# A minibinder against a KTSC domain-containing protein

Our target was a KTSC domain-containing protein from Actinomycetota, possibly a single domain of the full protein.

Target sequence: MEQVVDLATRKSGSIAVALVWDRSDETLRVFAYDGLTGEEIVVPVSGEEAAEVYRHPFAYTARSVKSNHSAGN

The site centered on strands carrying the target's hydrophobic Val5, Leu7, Leu19, Trp21 and Leu28. Its loops added Met1 and the charged Glu2 and Arg23, with Glu26 nearby, while a helical region offered Gly47, Ala51, Tyr54 and Arg55.

We began with this 89-residue helical minibinder: MRRLYEFFNEEGFDVSEEDLRRIAEAARRDDEEELRRLVERLLRNPEFRRFLEEFFGDPENVSIFGKLSSEEIRVFAALKYYLEELKAQ

This is the structural model for those sequences.
Amino acid sequence: MEQVVDLATRKSGSIAVALVWDRSDETLRVFAYDGLTGEEIVVPVSGEEAAEVYRHPFAYTARSVKSNHSAGN
Amino acid sequence: MRRLYEFFNEEGFDVSEEDLRRIAEAARRDDEEELRRLVERLLRNPEFRRFLEEFFGDPENVSIFGKLSSEEIRVFAALKYYLEELKAQ
């Protein structure tokens, strides 16, 4: 089984959202991407938070963790 | 495992709590051969496959994850993964 499983995905206009489960640490994250602006966010969530953040991801931008890429420092 | 068992049985699927627990344990141990065997046995029921496809395709259903334990989410993730693998064939 892959390390990461999309439990839910949706698109609305230019916005794509995924609720993702990571088996290595058993965490949930919400990914959201806005194809018009190029904005991408990744918000760690509990099971209880998942639905709210999945429905309104860009309301939670301040909680985003964007360092999944090595910055090269 | 009780809530996930009750969920499937309320939908009319005879999925045992023991089988769900075995899936959760196989996933925790990263036992891919056992996990695939257990999940694919369940997915041989075409009505269960169709139910899962409809379930995962409806964005309103994400609220269930607030009601499930981490162990139960682990089982759901395994079901989703192998369901998508079958669809890709």

All the structures and binding outcomes here were computed, and none was measured. Each variant was built on the best design so far, which I'll call the reference, and compared with it.

## The loop beside target Arg23

The first variant changed the binder's aspartate 30 to glycine, and predicted affinity was higher. Asp30 had rested against target Arg23 and formed a salt bridge with it. Gly30 hardly reached that arginine, but the binder's Glu32 took over the bridge. Glycine may have relaxed the loop while a neighbor preserved the charge pairing. This variant became the reference.

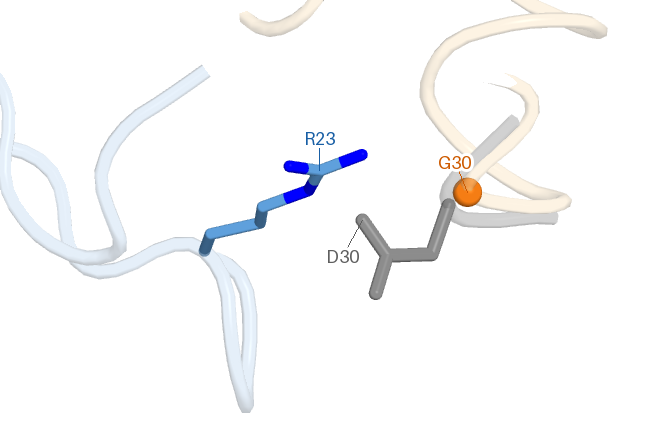
Aspartate 30 to glycine, with the old side chain in gray, the new residue in orange and target Arg23 in blue. These views use one predicted model apiece and draw its polar contacts as dashes; the description keeps to bonds found in a majority of the models.

## Helix 6 and the target's strands

Changing isoleucine 73 to phenylalanine made predicted binding far weaker. From the binder's helix 6, Ile73 had lain against target Trp21 and Leu28. The phenylalanine kept both and also reached Leu7, so the contacts alone did not explain the loss. Perhaps the rigid ring fitted the space poorly. Ile73 stayed.

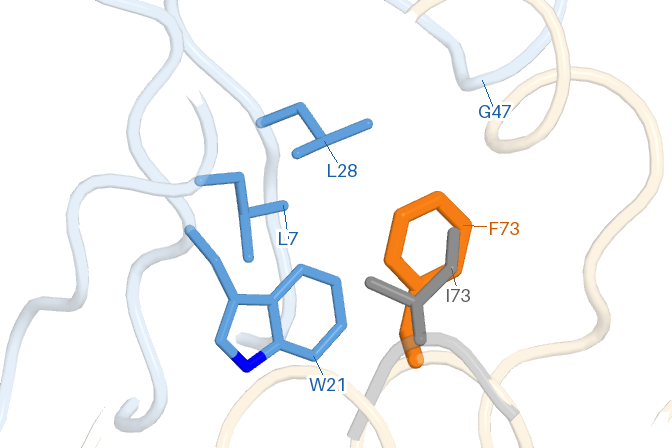
Isoleucine 73 to phenylalanine, with target Leu7, Trp21, Leu28 and Gly47.

One turn along, alanine 77 to tyrosine brought a large predicted loss. The alanine's methyl group had nestled against target Val5 and Trp21, and with tyrosine the binder could no longer be placed reliably. My reading is that the helix sat too close to the strands to admit a ring. We kept the alanine.

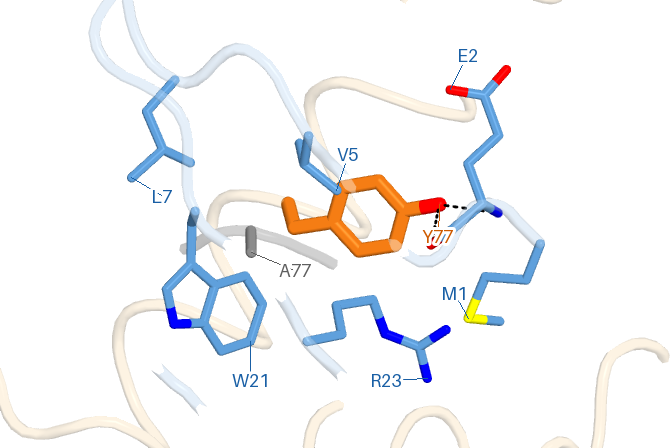
Alanine 77 to tyrosine, among target residues including Val5, Leu7 and Trp21.

The next variant combined glutamate 60 to alanine, serine 63 to asparagine, tyrosine 81 to glutamate and tyrosine 82 to leucine. By the model, it was far less likely to bind. In helix 5, Ala60 gave up a salt bridge to target Arg55, although Asn63 added a hydrogen bond to it. In helix 6, Leu82 lost a faint contact with target Met1, and Glu81 paired with target Arg23 but brought its negative charge near target Glu2. The binder's Ala27 and Glu32 also lost their bonds to Arg23. Disturbed charge pairing was a plausible cause, though no single substitution could be blamed. None was retained.

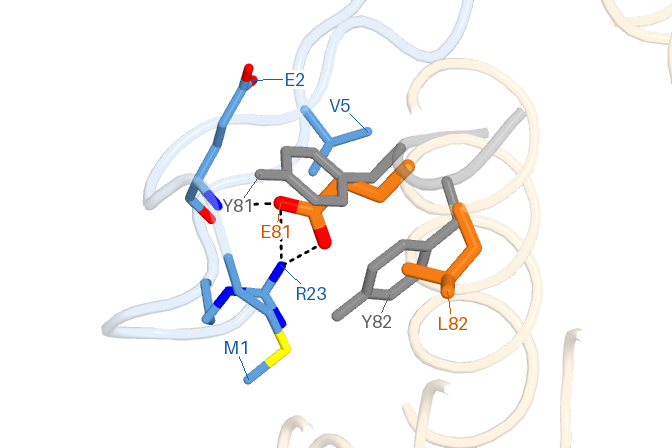
Tyrosine 81 to glutamate and tyrosine 82 to leucine, with target Met1, Glu2, Val5 and Arg23.

## Around target Met1, Arg23 and Glu26

With glutamate 32 to isoleucine, predicted affinity was lower. In helix 3, Glu32 had hydrogen-bonded to the backbone of target Met1 and bridged to Arg23. An isoleucine side chain could do neither and merely brushed Met1, which suggested that the carboxylate mattered. The reference stood.

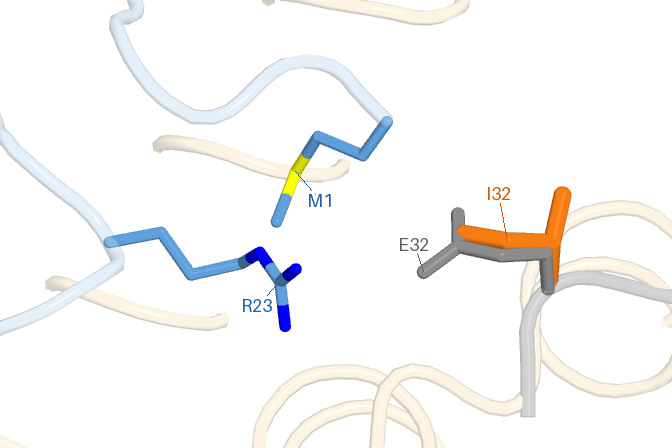
Glutamate 32 to isoleucine, beside target Met1 and Arg23.

Changing arginine 74 to glutamate weakened predicted binding. This helix 6 arginine had leaned on target Trp21 and paired with Glu26. The glutamate instead hydrogen-bonded to Trp21 and paired with target Arg23. Those polar contacts apparently did not repay the lost packing and the original bridge, and the substitution was dropped.

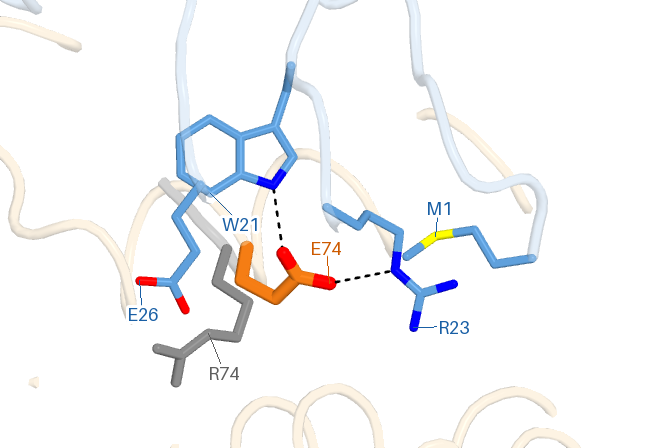
Arginine 74 to glutamate, with target Met1, Trp21, Arg23 and Glu26.

Glutamate 32 to aspartate, valine 62 to tyrosine, arginine 74 to asparagine and alanine 78 to histidine together gave a predicted loss. Asp32 made neither of the glutamate's bonds, and Asn74 stayed on target Trp21 without the bridge to Glu26. Tyr62 extended its reach to target Ala8, while His78 engaged target Arg23 where alanine had touched Met1. Elsewhere, packing grew around target Leu7, Gly47 and Tyr54 and receded at Met1 and Val5. The binder may have shifted at the expense of its salt bridges. This combination was set aside.

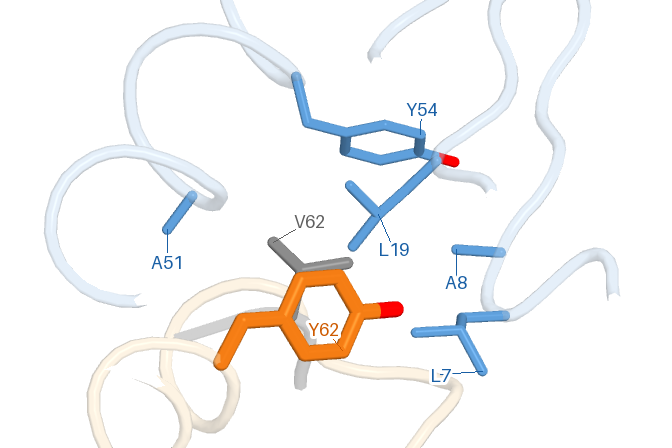
Valine 62 to tyrosine, with target Leu7, Ala8, Leu19, Ala51 and Tyr54.

When glutamate 32 to aspartate came with arginine 74 to valine, predicted binding was stronger. This time Asp32 held both the hydrogen bond to target Met1 and the bridge to Arg23. Val74 settled against target Trp21 and Glu26. Although Glu26 lost its old partner, it gained a salt bridge from the binder's Arg28 and a hydrogen bond from Ser70. The binder's Tyr82 also closed onto Met1. A compact valine may have covered the tryptophan while letting neighbors satisfy the charge, but neither substitution was tested alone. Both entered the reference.

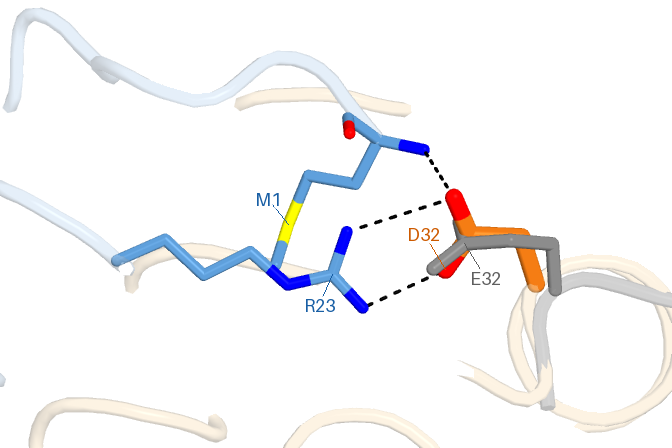
Glutamate 32 to aspartate, beside target Met1 and Arg23.

## The target's N-terminal stretch and its neighbors

Alanine 27 to serine, together with tyrosine 82 to arginine, left predicted affinity about the same. In helix 2, Ser27 kept the backbone hydrogen bond to target Arg23 and added another through its side chain. Arg82 lost the tyrosine's packing and hydrogen bond with target Met1, and the binder's Asp32 and Tyr81 also let go of that residue. Gains and losses may have cancelled, and the reference was unchanged.

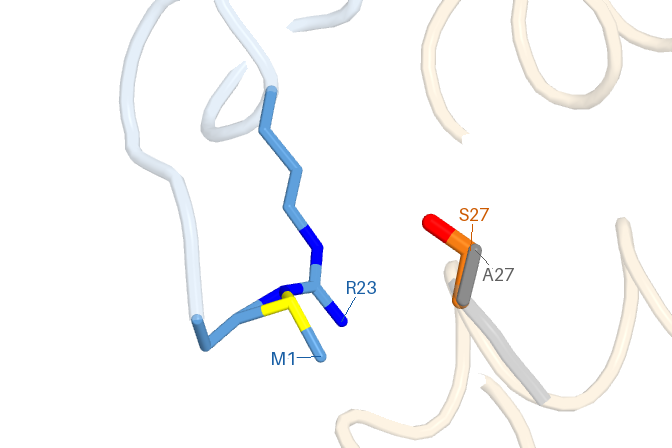
Alanine 27 to serine, with target Met1 and Arg23.

Lysine 80 to leucine plus tyrosine 81 to isoleucine made predicted affinity much lower. Lys80 had lain across target Val5 and hydrogen-bonded to the backbone of Asp6; leucine exchanged both for contact with target Leu7. Ile81 kept the tyrosine's target partners, Met1, Glu2 and Val5, while the binder's Val74 and Tyr82 lost some packing. Either the missing hydrogen bond or the missing ring could have mattered. Neither substitution was kept.

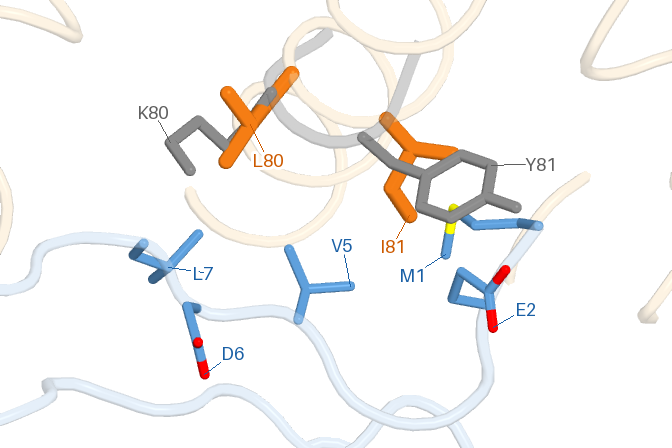
Lysine 80 to leucine and tyrosine 81 to isoleucine, with target Met1, Glu2, Val5, Asp6 and Leu7.

On its own, alanine 27 to valine made no appreciable difference to predicted binding. Valine preserved the backbone bond to target Arg23 and added packing against Met1 and Arg23. However, the binder's Ile73 slipped off target Trp21, and its Tyr82 lost a hydrogen bond to Met1. It looked like an even trade, and the reference kept alanine.

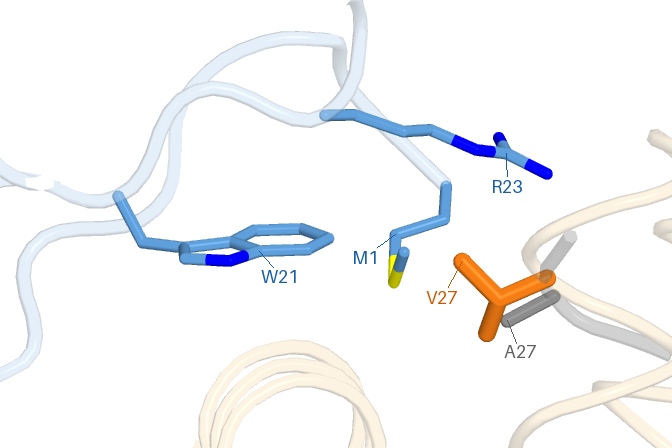
Alanine 27 to valine, with target Met1, Trp21 and Arg23.

Valine 74 to phenylalanine produced a large predicted loss. The ring still met target Trp21, but lay against Arg23 instead of Glu26, and the binder's Ser70 lost its hydrogen bond to Glu26. A new contact between binder Val62 and target Leu19 did not compensate. The broad ring probably disturbed the polar arrangement beside the tryptophan, so hydrophobicity alone seemed insufficient here. Val74 remained.

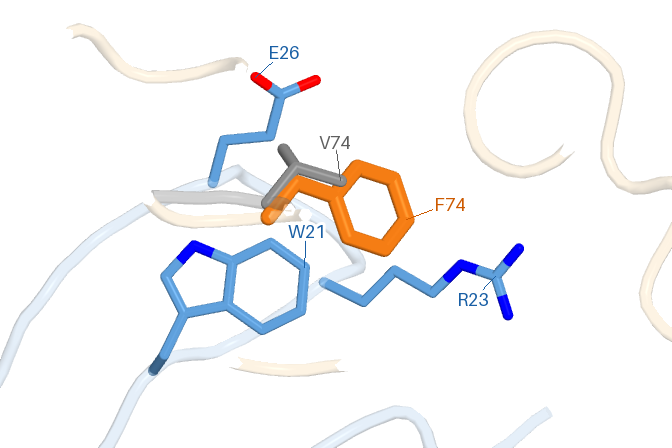
Valine 74 to phenylalanine, with target Trp21, Arg23 and Glu26.

A variant carrying leucine 35 to phenylalanine, phenylalanine 56 to methionine, serine 63 to leucine and tyrosine 81 to isoleucine was much less likely to bind, by the model. Leu35 and Tyr81 had both pressed against target Met1, while Phe56 and Ser63 had only grazed target Leu7 and Ala51, respectively. No dependable bound arrangement emerged, so there were no new contacts to explain the result. The variant was discarded.

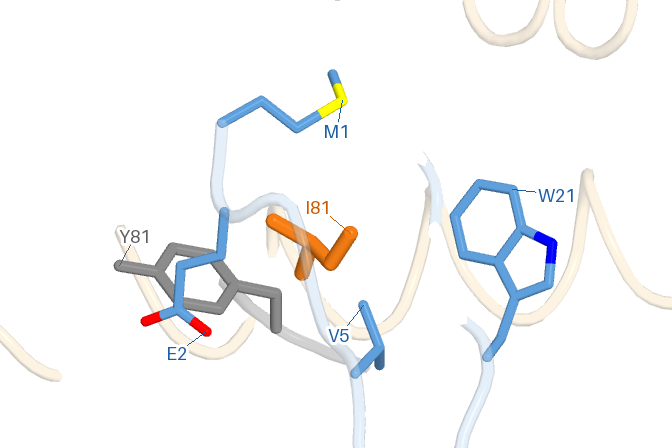
Tyrosine 81 to isoleucine, with target Met1, Glu2, Val5 and Trp21.

Then came alanine 27 to phenylalanine, leucine 35 to glutamate, valine 62 to lysine and valine 74 to phenylalanine, and predicted binding was far weaker. Again the binder's placement was uncertain. Charges had replaced Leu35, which had covered target Met1, and Val62, which had covered target Ala51 and Tyr54. Burying those charges could have been costly, but Phe74 alone had already caused a large predicted loss. None of these was carried forward.

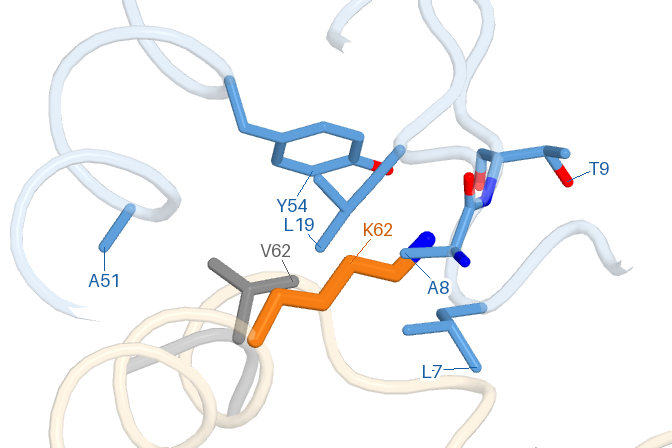
Valine 62 to lysine, with the variant laid onto the reference's pose, near target Leu7, Leu19, Ala51 and Tyr54.

Tested alone, tyrosine 81 to glutamate sharply lowered predicted affinity. The glutamate still touched target Met1 and Glu2, and even hydrogen-bonded to the Glu2 backbone, but it lost Val5 and put like charges close together. The binder's Asp32 also lost its bridge to target Arg23, and Ser70 and Val74 parted from target Glu26. Repulsion and reduced packing were likely contributors, here and perhaps in the earlier combination containing Glu81. Tyr81 stayed.

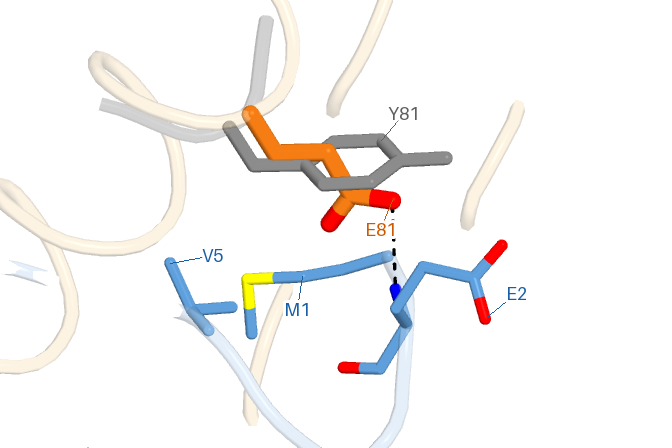
Tyrosine 81 to glutamate, with target Met1, Glu2 and Val5.

## From target Leu7 and Leu19 to the Arg23 loop

Alanine 27 to valine, phenylalanine 65 to tyrosine, serine 70 to lysine and phenylalanine 76 to methionine together gave a predicted gain. Tyr65 kept an aromatic ring on target Leu7 and Leu19. Lys70 lay against target Glu26 in place of the serine's hydrogen bond, and Met76 just reached target Leu7, where phenylalanine had made no steady contact. Val27 repeated its earlier trade of contacts. Since it had been neutral alone, the gain presumably needed at least one of the others. A positive lysine near Glu26 might have helped, though no salt bridge appeared between them. All four joined the reference.

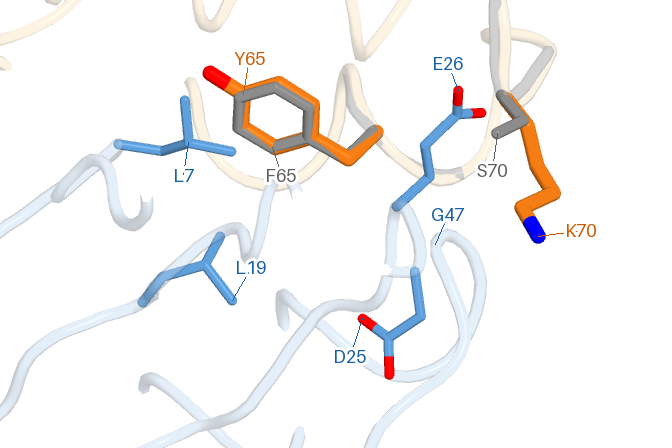
Phenylalanine 65 to tyrosine and serine 70 to lysine, with target Leu7, Leu19, Asp25, Glu26 and Gly47.

Changing glycine 30 to leucine made predicted binding much weaker. Gly30 had scarcely met target Arg23, yet with leucine the model found no convincing way to seat the binder. Together with the earlier advantage over aspartate, this suggested that the loop needed a backbone shape most easily adopted by glycine. We kept Gly30.

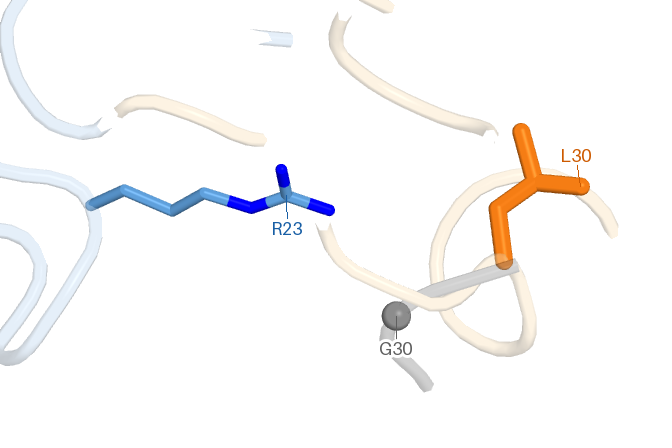
Glycine 30 to leucine, with the variant laid onto the reference's pose, beside target Arg23.

## The interface as a whole

The best design overall carried Val27, Gly30, Asp32, Tyr65, Lys70, Val74 and Met76, and its predicted binding was far stronger than that of the starting design, with a confidently modelled interface.

Final sequence: MRRLYEFFNEEGFDVSEEDLRRIAEAVRRGDDEELRRLVERLLRNPEFRRFLEEFFGDPENVSIYGKLSKEEIVVMAALKYYLEELKAQ

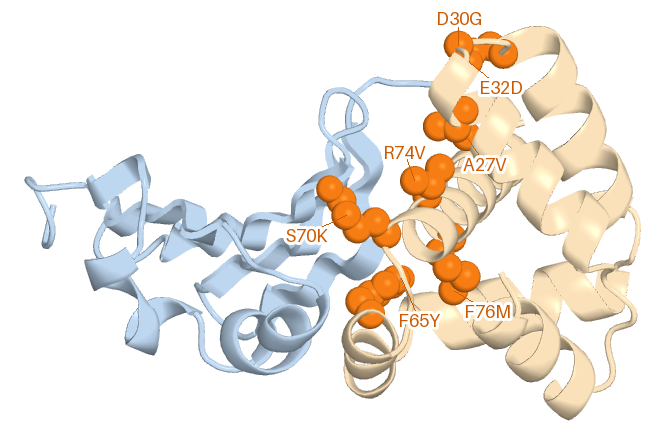
The final complex, with the target in pale blue, the binder in pale orange and the side chains that differ from the start as orange spheres.

So what did this target want? Over its hydrophobic center, the predictions favored closely fitting binder side chains: Val62 against target Leu19, Ala51 and Tyr54, an aromatic ring at 65 over Leu7 and Leu19, Ile73 on Leu28, and compact Val74 and Ala77 against Trp21. Along the target's N-terminal stretch, they favored the binder's Leu35, Tyr81 and Tyr82 around Met1, with Lys80 reaching the Asp6 backbone.

At the rim, the predictions favored glycine at binder position 30 and complementary charges: an acid at 32 for target Arg23, Arg28 and Lys70 near target Glu26, and Glu60 facing target Arg55, although the last three were never tested alone. They disfavored aromatic bulk at binder positions 73, 74 and 77, leucine at 30, isoleucine at 32, and a negative charge at 81 beside target Glu2.